The target is a sugar diacid recognition domain-containing protein from Desulfofundulus, and the sequence used here may represent a single domain of it.

Target sequence: MELRLDVARQITEFIYQETGHHTIVCDRTGTIIADSAEARLGTVHKGARTILTSPVDEYSVTSEEAAASGGTMKEGFNLAIKVNGEKIGTFGIAGC

The site spans a helix and the neighbouring strands. The target's helix presents V7, I11, F14 and I15, and its strands continue this hydrophobic surface with F77, L79, I81, F91 and I93. Around the margins lie its polar residues R4, E18, H21 and E75.

The binder is an 88-residue minibinder with this starting sequence: MEEETEEERREREERERRERYRKLVSKAYDTGKEIIAKVDTFEGLMSAVSEELRKLEKKKKKSEEKLEALAEFAGIAAYIAEYLQLQN

Structure prediction before any mutation:
Amino acid sequence: MELRLDVARQITEFIYQETGHHTIVCDRTGTIIADSAEARLGTVHKGARTILTSPVDEYSVTSEEAAASGGTMKEGFNLAIKVNGEKIGTFGIAGC
Amino acid sequence: MEEETEEERREREERERRERYRKLVSKAYDTGKEIIAKVDTFEGLMSAVSEELRKLEKKKKKSEEKLEALAEFAGIAAYIAEYLQLQN
């Protein structure tokens, strides 16, 4: 099952509007397919790759790690999006 | 003089952080599930989720709970994603 782009866009927009924190959604490849800041679309997110290629369902990004990423990651928290127990993508929310 | 190396300390701290957030995320998934079970319209669901997000935002203002609130936001968001993905 592939995560629908309309779902990814709705979530990033809704959570950003409600919390003021920028958000991303990645597909199964770890590629950012929705981004409330629209700054990183089409790039691979390392934290999302870690979630999608391992048993780990969450990945927090420290400020040090974000700085070392060259802008591809922001300090924050990333979590698997699952349907029927299968990871189909990830959601990420920035703390800045 | 057995001291934890910088790499060992970083690995331990990362494990402890992940475990803390995993618990928060589990709680937030459960909260999202409970909200969906109590409402029967999309508008009602999004209103209830908005209220829950507002409560978590107030908790986030304490500096020590900022990343914990982000984890809870992510759990709720992931559950809404599952819900929306399964809609026709």

Binder helix 3 runs along the middle of the site, while helix 1 meets the target's strands and helix 2 lies against target F14 and E18. All structures here are computed, and every gain, loss or tie is likewise an estimate rather than a measurement. Each variant is built on the working design, the best so far, and compared with it.

A to K at position 81 underperforms the starting design in silico by a wide margin. Binder A81, on helix 3, rests against the target's own I81, and with lysine the binder cannot be placed reliably on the target. The likely cause is the cost of burying a long, charged side chain in a hydrophobic patch. Alanine stays.

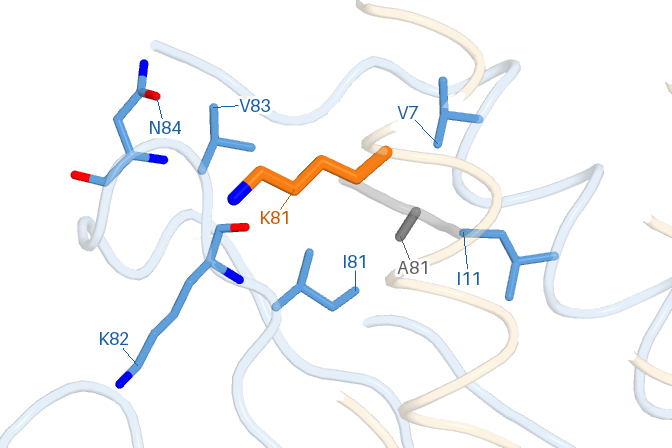
A to K at position 81, laid onto the earlier design's pose, with the old side chain in gray, the new one in orange and target residues including V7, I11 and I81 in blue. Each close-up shows one of several predicted models, with close polar atoms joined by dashes; the text counts only contacts that most of the models share.

E to D at position 57 performs about the same as the working design. This helix 2 glutamate only grazes target T19 and H21, and the shorter aspartate grazes T19 alone, so there seems little to lose. A salt bridge appears between binder R54 and target E18 without a net benefit, and the mutation is not kept.

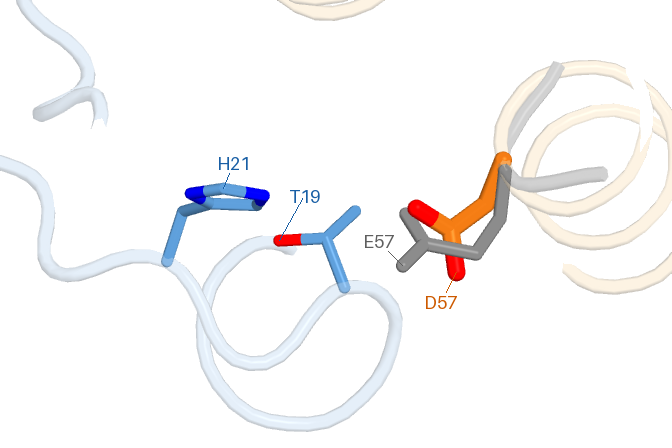
E to D at position 57, beside target T19 and H21.

R to E at position 18, together with A to R at position 77, underperforms severely. Binder R18 on helix 1 makes only glancing contact with target V56 and E58, whereas A77 on helix 3 sits against target I15 and F91. The variant has no dependable modelled placement. Arginine in the hydrophobic centre is the more plausible culprit, although the mutations are not tested separately. Both are dropped.

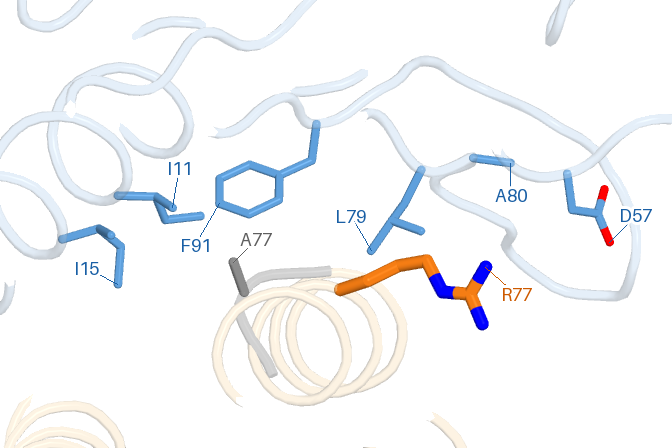
A to R at position 77, with target residues including I11, I15, L79 and F91.

With L to D at position 84, the variant underperforms heavily in silico. Near the end of helix 3, leucine covers target V7, Q10 and I11 while its backbone hydrogen bonds to target R4. Aspartate still touches V7 and forms a salt bridge with R4, but gives up the other contacts, and neighbouring binder Q85 loses its hold on R4. The new charge pair apparently cannot replace the nonpolar packing and backbone hydrogen bonds, so leucine remains.

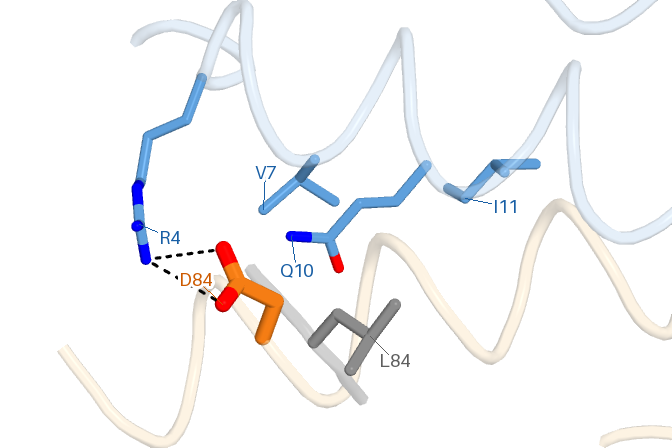
L to D at position 84, near target R4, V7, Q10 and I11.

Y to R at position 29 outperforms the working design in silico. The helix 1 tyrosine hardly reaches target L79 and A80, while arginine donates a hydrogen bond to the A80 backbone. Binder E82 also gains contact with target I81 and a hydrogen bond to the backbone of target K82, and binder R54 pairs with target E18. A long, flexible donor may suit the exposed backbone of this strand better than a rigid ring. R29 is carried forward.

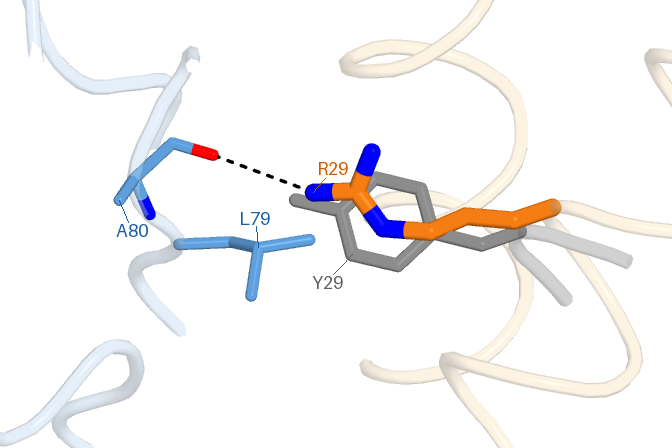
Y to R at position 29, alongside target L79 and A80.

Combining Y to R at position 21 with I to A at position 80 gives a variant that greatly underperforms the new working design. On helix 1, arginine keeps the tyrosine's contact with target F77 but not with S60. On helix 3, alanine no longer reaches target I11 as isoleucine does. Helix 2 also loses contacts with target F14, E18 and H21. Thinner hydrophobic coverage could explain the drop, but neither mutation can be blamed alone, and neither is kept.

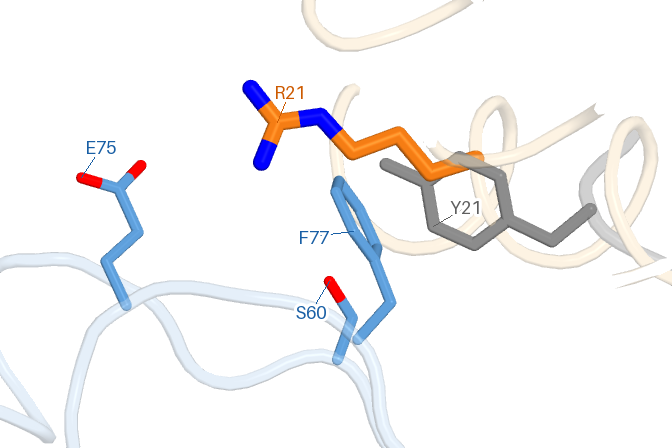
Y to R at position 21, with target S60, E75 and F77.

Y to F at position 21 plus S to G at position 50 comes out roughly level. Phenylalanine stays against target F77 and lets go of S60, while glycine on helix 2 gives up the serine's hydrogen bond to target E18. Both lost contacts look dispensable here, which suggests that losing target S60 is not the main problem in the preceding variant. The working design is unchanged.

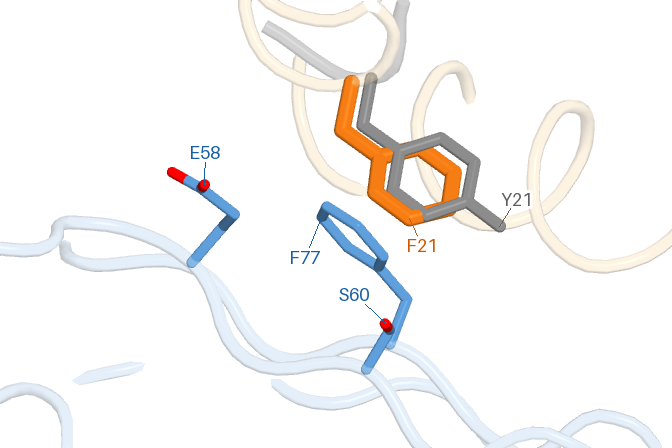
Y to F at position 21, with target E58, S60 and F77.

A to L at position 77 with E to R at position 82 underperforms in silico. Leucine keeps the alanine's contacts with target I15 and F91 and adds I11. Further along helix 3, arginine retains the hydrogen bond to the backbone of target K82 but loses the glutamate's packing against target I81, K82 and V83. Helix 2 contacts also rearrange. Extra bulk at 77 or a positive charge beside the target's lysine could be responsible, and both mutations are set aside.

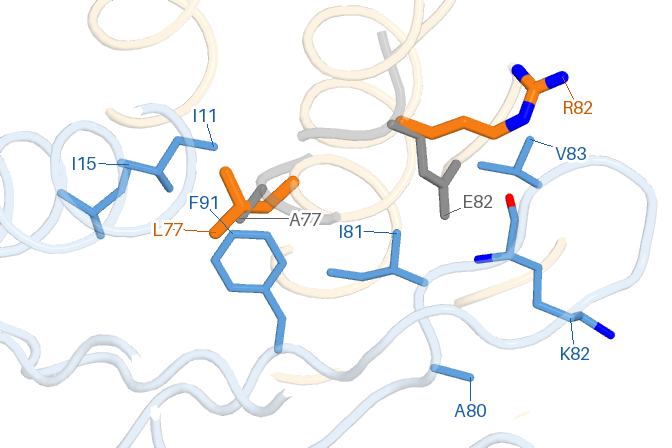
A to L at position 77 and E to R at position 82, with target residues including I11, I15, K82 and F91.

A to I at position 77, on its own, is on a par with the working design. Isoleucine adds target I11 to the existing I15 and F91 contacts, while binder L53 parts from target E18, and binder K60 and L70 from target H21. The position seems to accept a larger hydrophobic residue, with the local gain perhaps offset elsewhere. Alanine is retained.

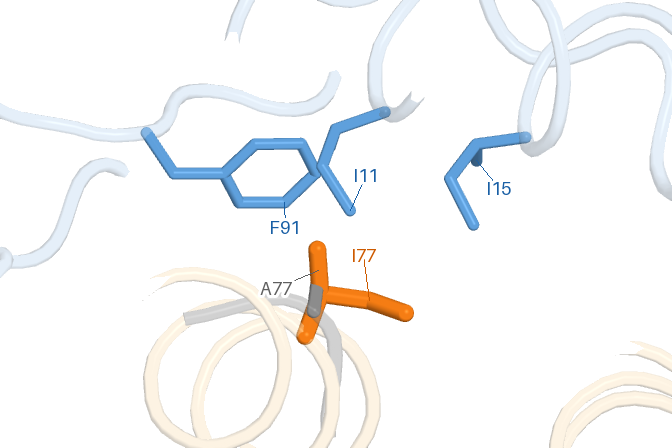
A to I at position 77, among target I11, I15 and F91.

L to F at position 67 makes no appreciable difference in silico. Early in helix 3, leucine touches target T62 and G76, and the ring instead meets E75 and G76. Binder L70 gains packing against target F77 and A94, but binder K66 loses its hydrogen bond to the backbone of target G95, and binder R54 its salt bridge to target E18. This looks like an even exchange, and leucine stays.

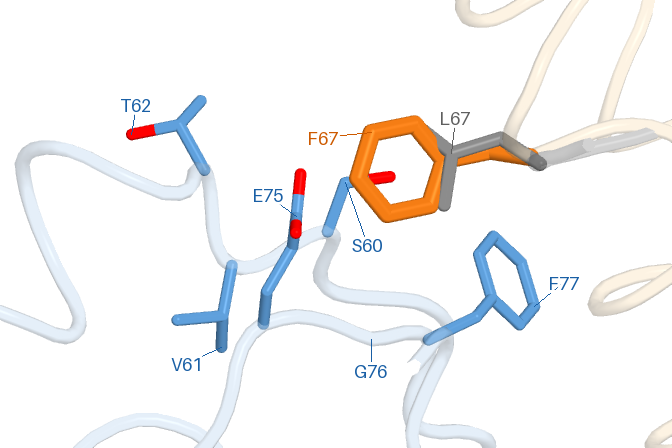
L to F at position 67, near target residues including T62, E75 and G76.

L to Y at position 70 also roughly ties with the working design. This helix 3 leucine lies against target H21, G76 and I93, and tyrosine extends that footprint to E75 and A94. Meanwhile binder K60 loses its hydrogen bond to target H21, and binder K66 its polar links to target E75 and G95. The ring appears to fit at the expense of nearby polar contacts, and it is not adopted.

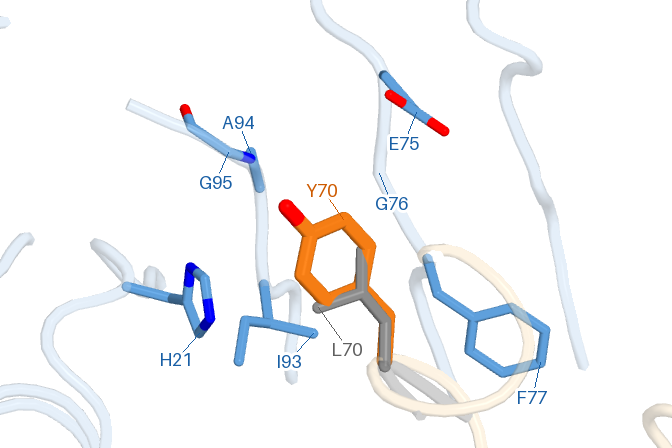
L to Y at position 70, with target residues including H21, E75, I93 and A94.

K to R at position 66 together with A to I at position 81 outperforms the working design in silico. At the start of helix 3, arginine preserves the salt bridge to target E75 and the contact with G95, though not the hydrogen bond to the G95 backbone. Isoleucine keeps the alanine's contacts with target I11 and I81 and reaches V7 as well. Binder L84 gains contact with target I11, and binder L70 with target A94. Fuller hydrophobic packing is an attractive explanation, but the gain belongs to the pair. Both join R29 in the working design.

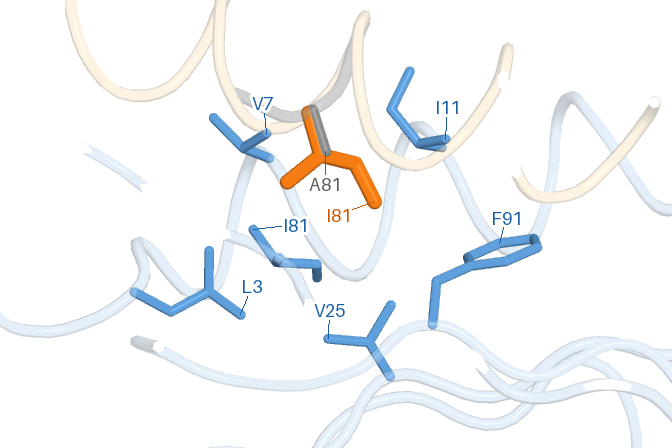
A to I at binder position 81, with target residues including V7, I11 and I81.

F to R at position 42 with E to L at position 82 underperforms by a large margin. On helix 2, arginine keeps the phenylalanine's contact with target Q10 and adds a hydrogen bond to it. Leucine still touches target K82 and V83 but loses target I81 and the hydrogen bond to the K82 backbone. That loss may matter, as may replacing an aromatic ring with a charge near the hydrophobic surface, and the variant cannot distinguish them. It is discarded.

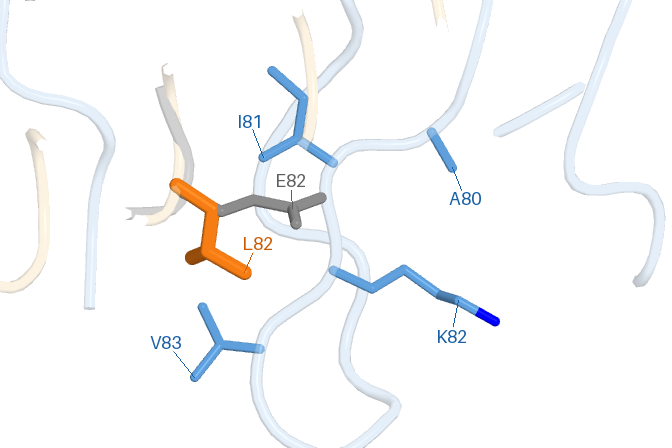
E to L at position 82, beside target A80, I81, K82 and V83.

Pairing S to L at position 50 with R to K at position 66 underperforms in silico. Leucine trades the serine's hydrogen bond to target E18 for packing against F14 and E18. The restored lysine only brushes target E75, without the arginine's salt bridge or G95 contact. Lysine does form that bridge in an earlier working design, so arginine may simply hold it more consistently, or leucine may shift the binder. S50 and R66 stay.

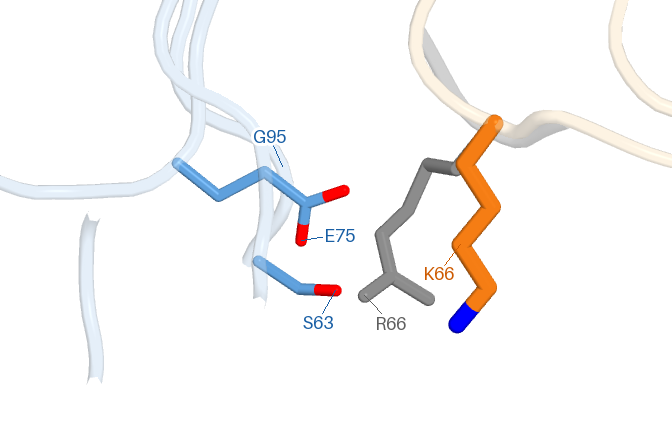
R to K at position 66, with target S63, E75 and G95.

S to N at position 50 with E to R at position 82 likewise underperforms. Asparagine touches target F14 and E18 without the serine's hydrogen bond. Arginine again bonds to the backbone of target K82 while losing the packing along target I81 to V83. Every variant that replaces binder E82 has fallen behind, which suggests that glutamate suits this spot, although each carries a second mutation. Neither change is taken up.

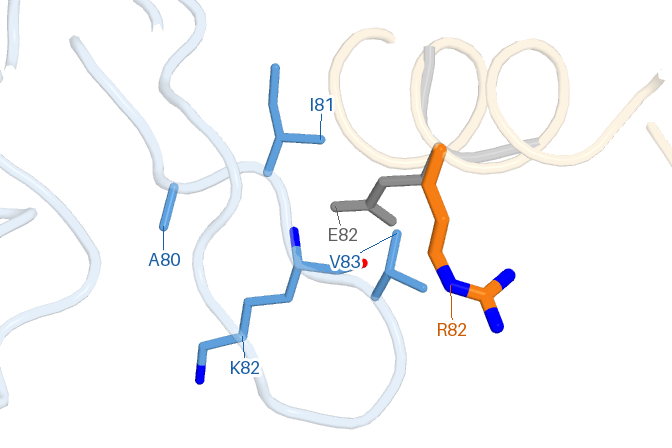
E to R at position 82, beside target A80, I81, K82 and V83.

E to D at position 57 plus Q to Y at position 85 underperforms sharply in silico. Position 57 remains at the fringe of target T19 and H21. At the end of helix 3, glutamine lies against target M1, L3, R4 and I88 and hydrogen bonds to the backbone of E2 and R4. Tyrosine touches target R4, V83 and I88 but makes neither bond, and binder L84 loses its backbone bond to R4. Since the aspartate was neutral alone in an earlier design, losing the glutamine's amide is the probable cause. The variant is dropped.

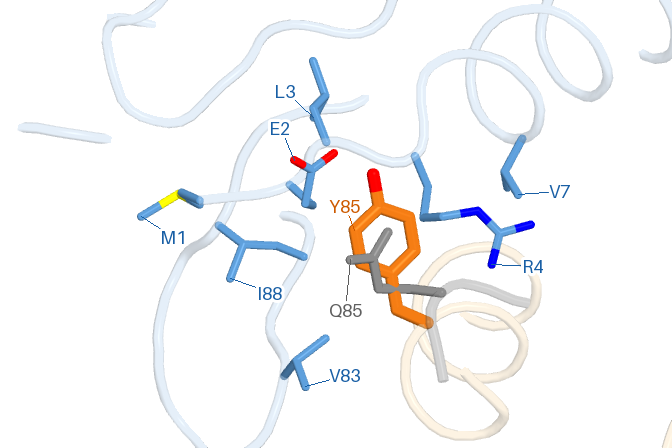
Q to Y at position 85, with target residues including M1, E2, L3, R4 and I88.

E to R at position 14 with I to A at position 81 underperforms the working design. On helix 1, arginine turns a like-charge approach to target E65 into a salt bridge. Alanine, however, keeps only target I81 and loses V7 and I11. Binder L84 also leaves target I11, and binder R22 loses its salt bridge to target E58. The result is consistent with isoleucine's packing being worth more than a peripheral charge pair, though it does not isolate either mutation. Neither is kept.

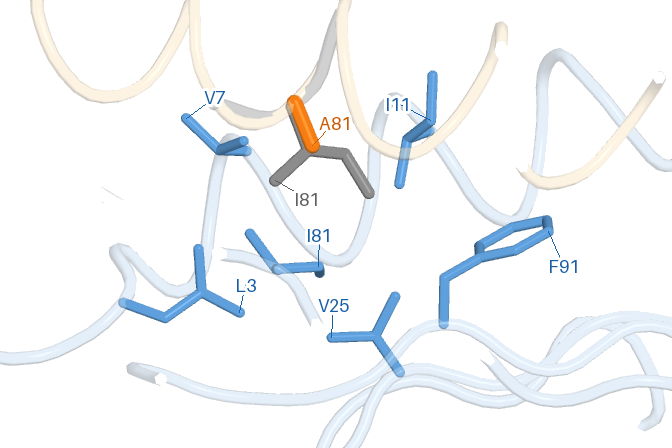
I to A at binder position 81, with target residues including V7, I11 and I81.

The best design overall carries Y to R at position 29, K to R at position 66 and A to I at position 81. It far outperforms the starting design in silico, and its interface is predicted with confidence.

Final sequence: MEEETEEERREREERERRERYRKLVSKARDTGKEIIAKVDTFEGLMSAVSEELRKLEKKKKKSEERLEALAEFAGIAAYIIEYLQLQN

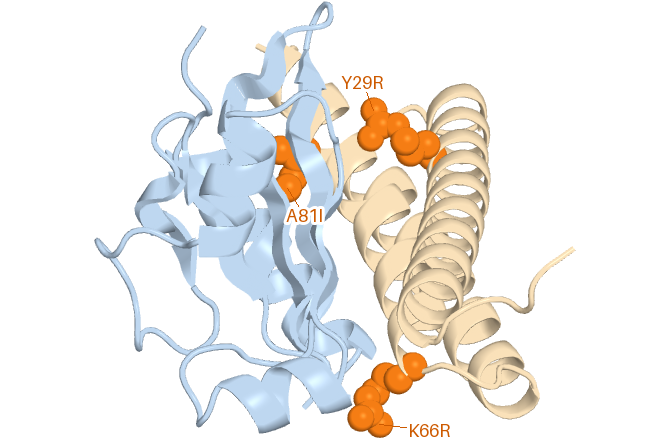
The whole final complex, with the target in pale blue, the binder in pale orange and the side chains that differ from the start as orange spheres.

The predictions favor a binder that lays a nonpolar face of helix 3 across the target's hydrophobic centre, using L70, F73, A74, A77, I80, I81 and L84. Isoleucine is the preferred residue among those tried at 81, and either alanine or isoleucine serves at 77. Aromatic rings are tolerated at 67 and 70 without benefit. On the flanks, binder M46 and V49 cover target F14, and either tyrosine or phenylalanine at 21 covers target F77.

At the margins, the predictions favor polar side chains that reach the target's backbone or a complementary charge: glutamine at 85 for target E2 and R4, probably glutamate at 82 for target K82, and arginine at 66 for target E75. Arginine at 29 is the only mutation shown to help alone, although its bond to target A80 is not among the final model's contacts. The clearest thing to avoid is charge at binder positions 81 and 84, and probably 77, followed by replacing Q85 or E82. An added salt bridge or hydrogen bond at the edge is not expected to strengthen binding if central packing or backbone hydrogen bonds are lost in exchange.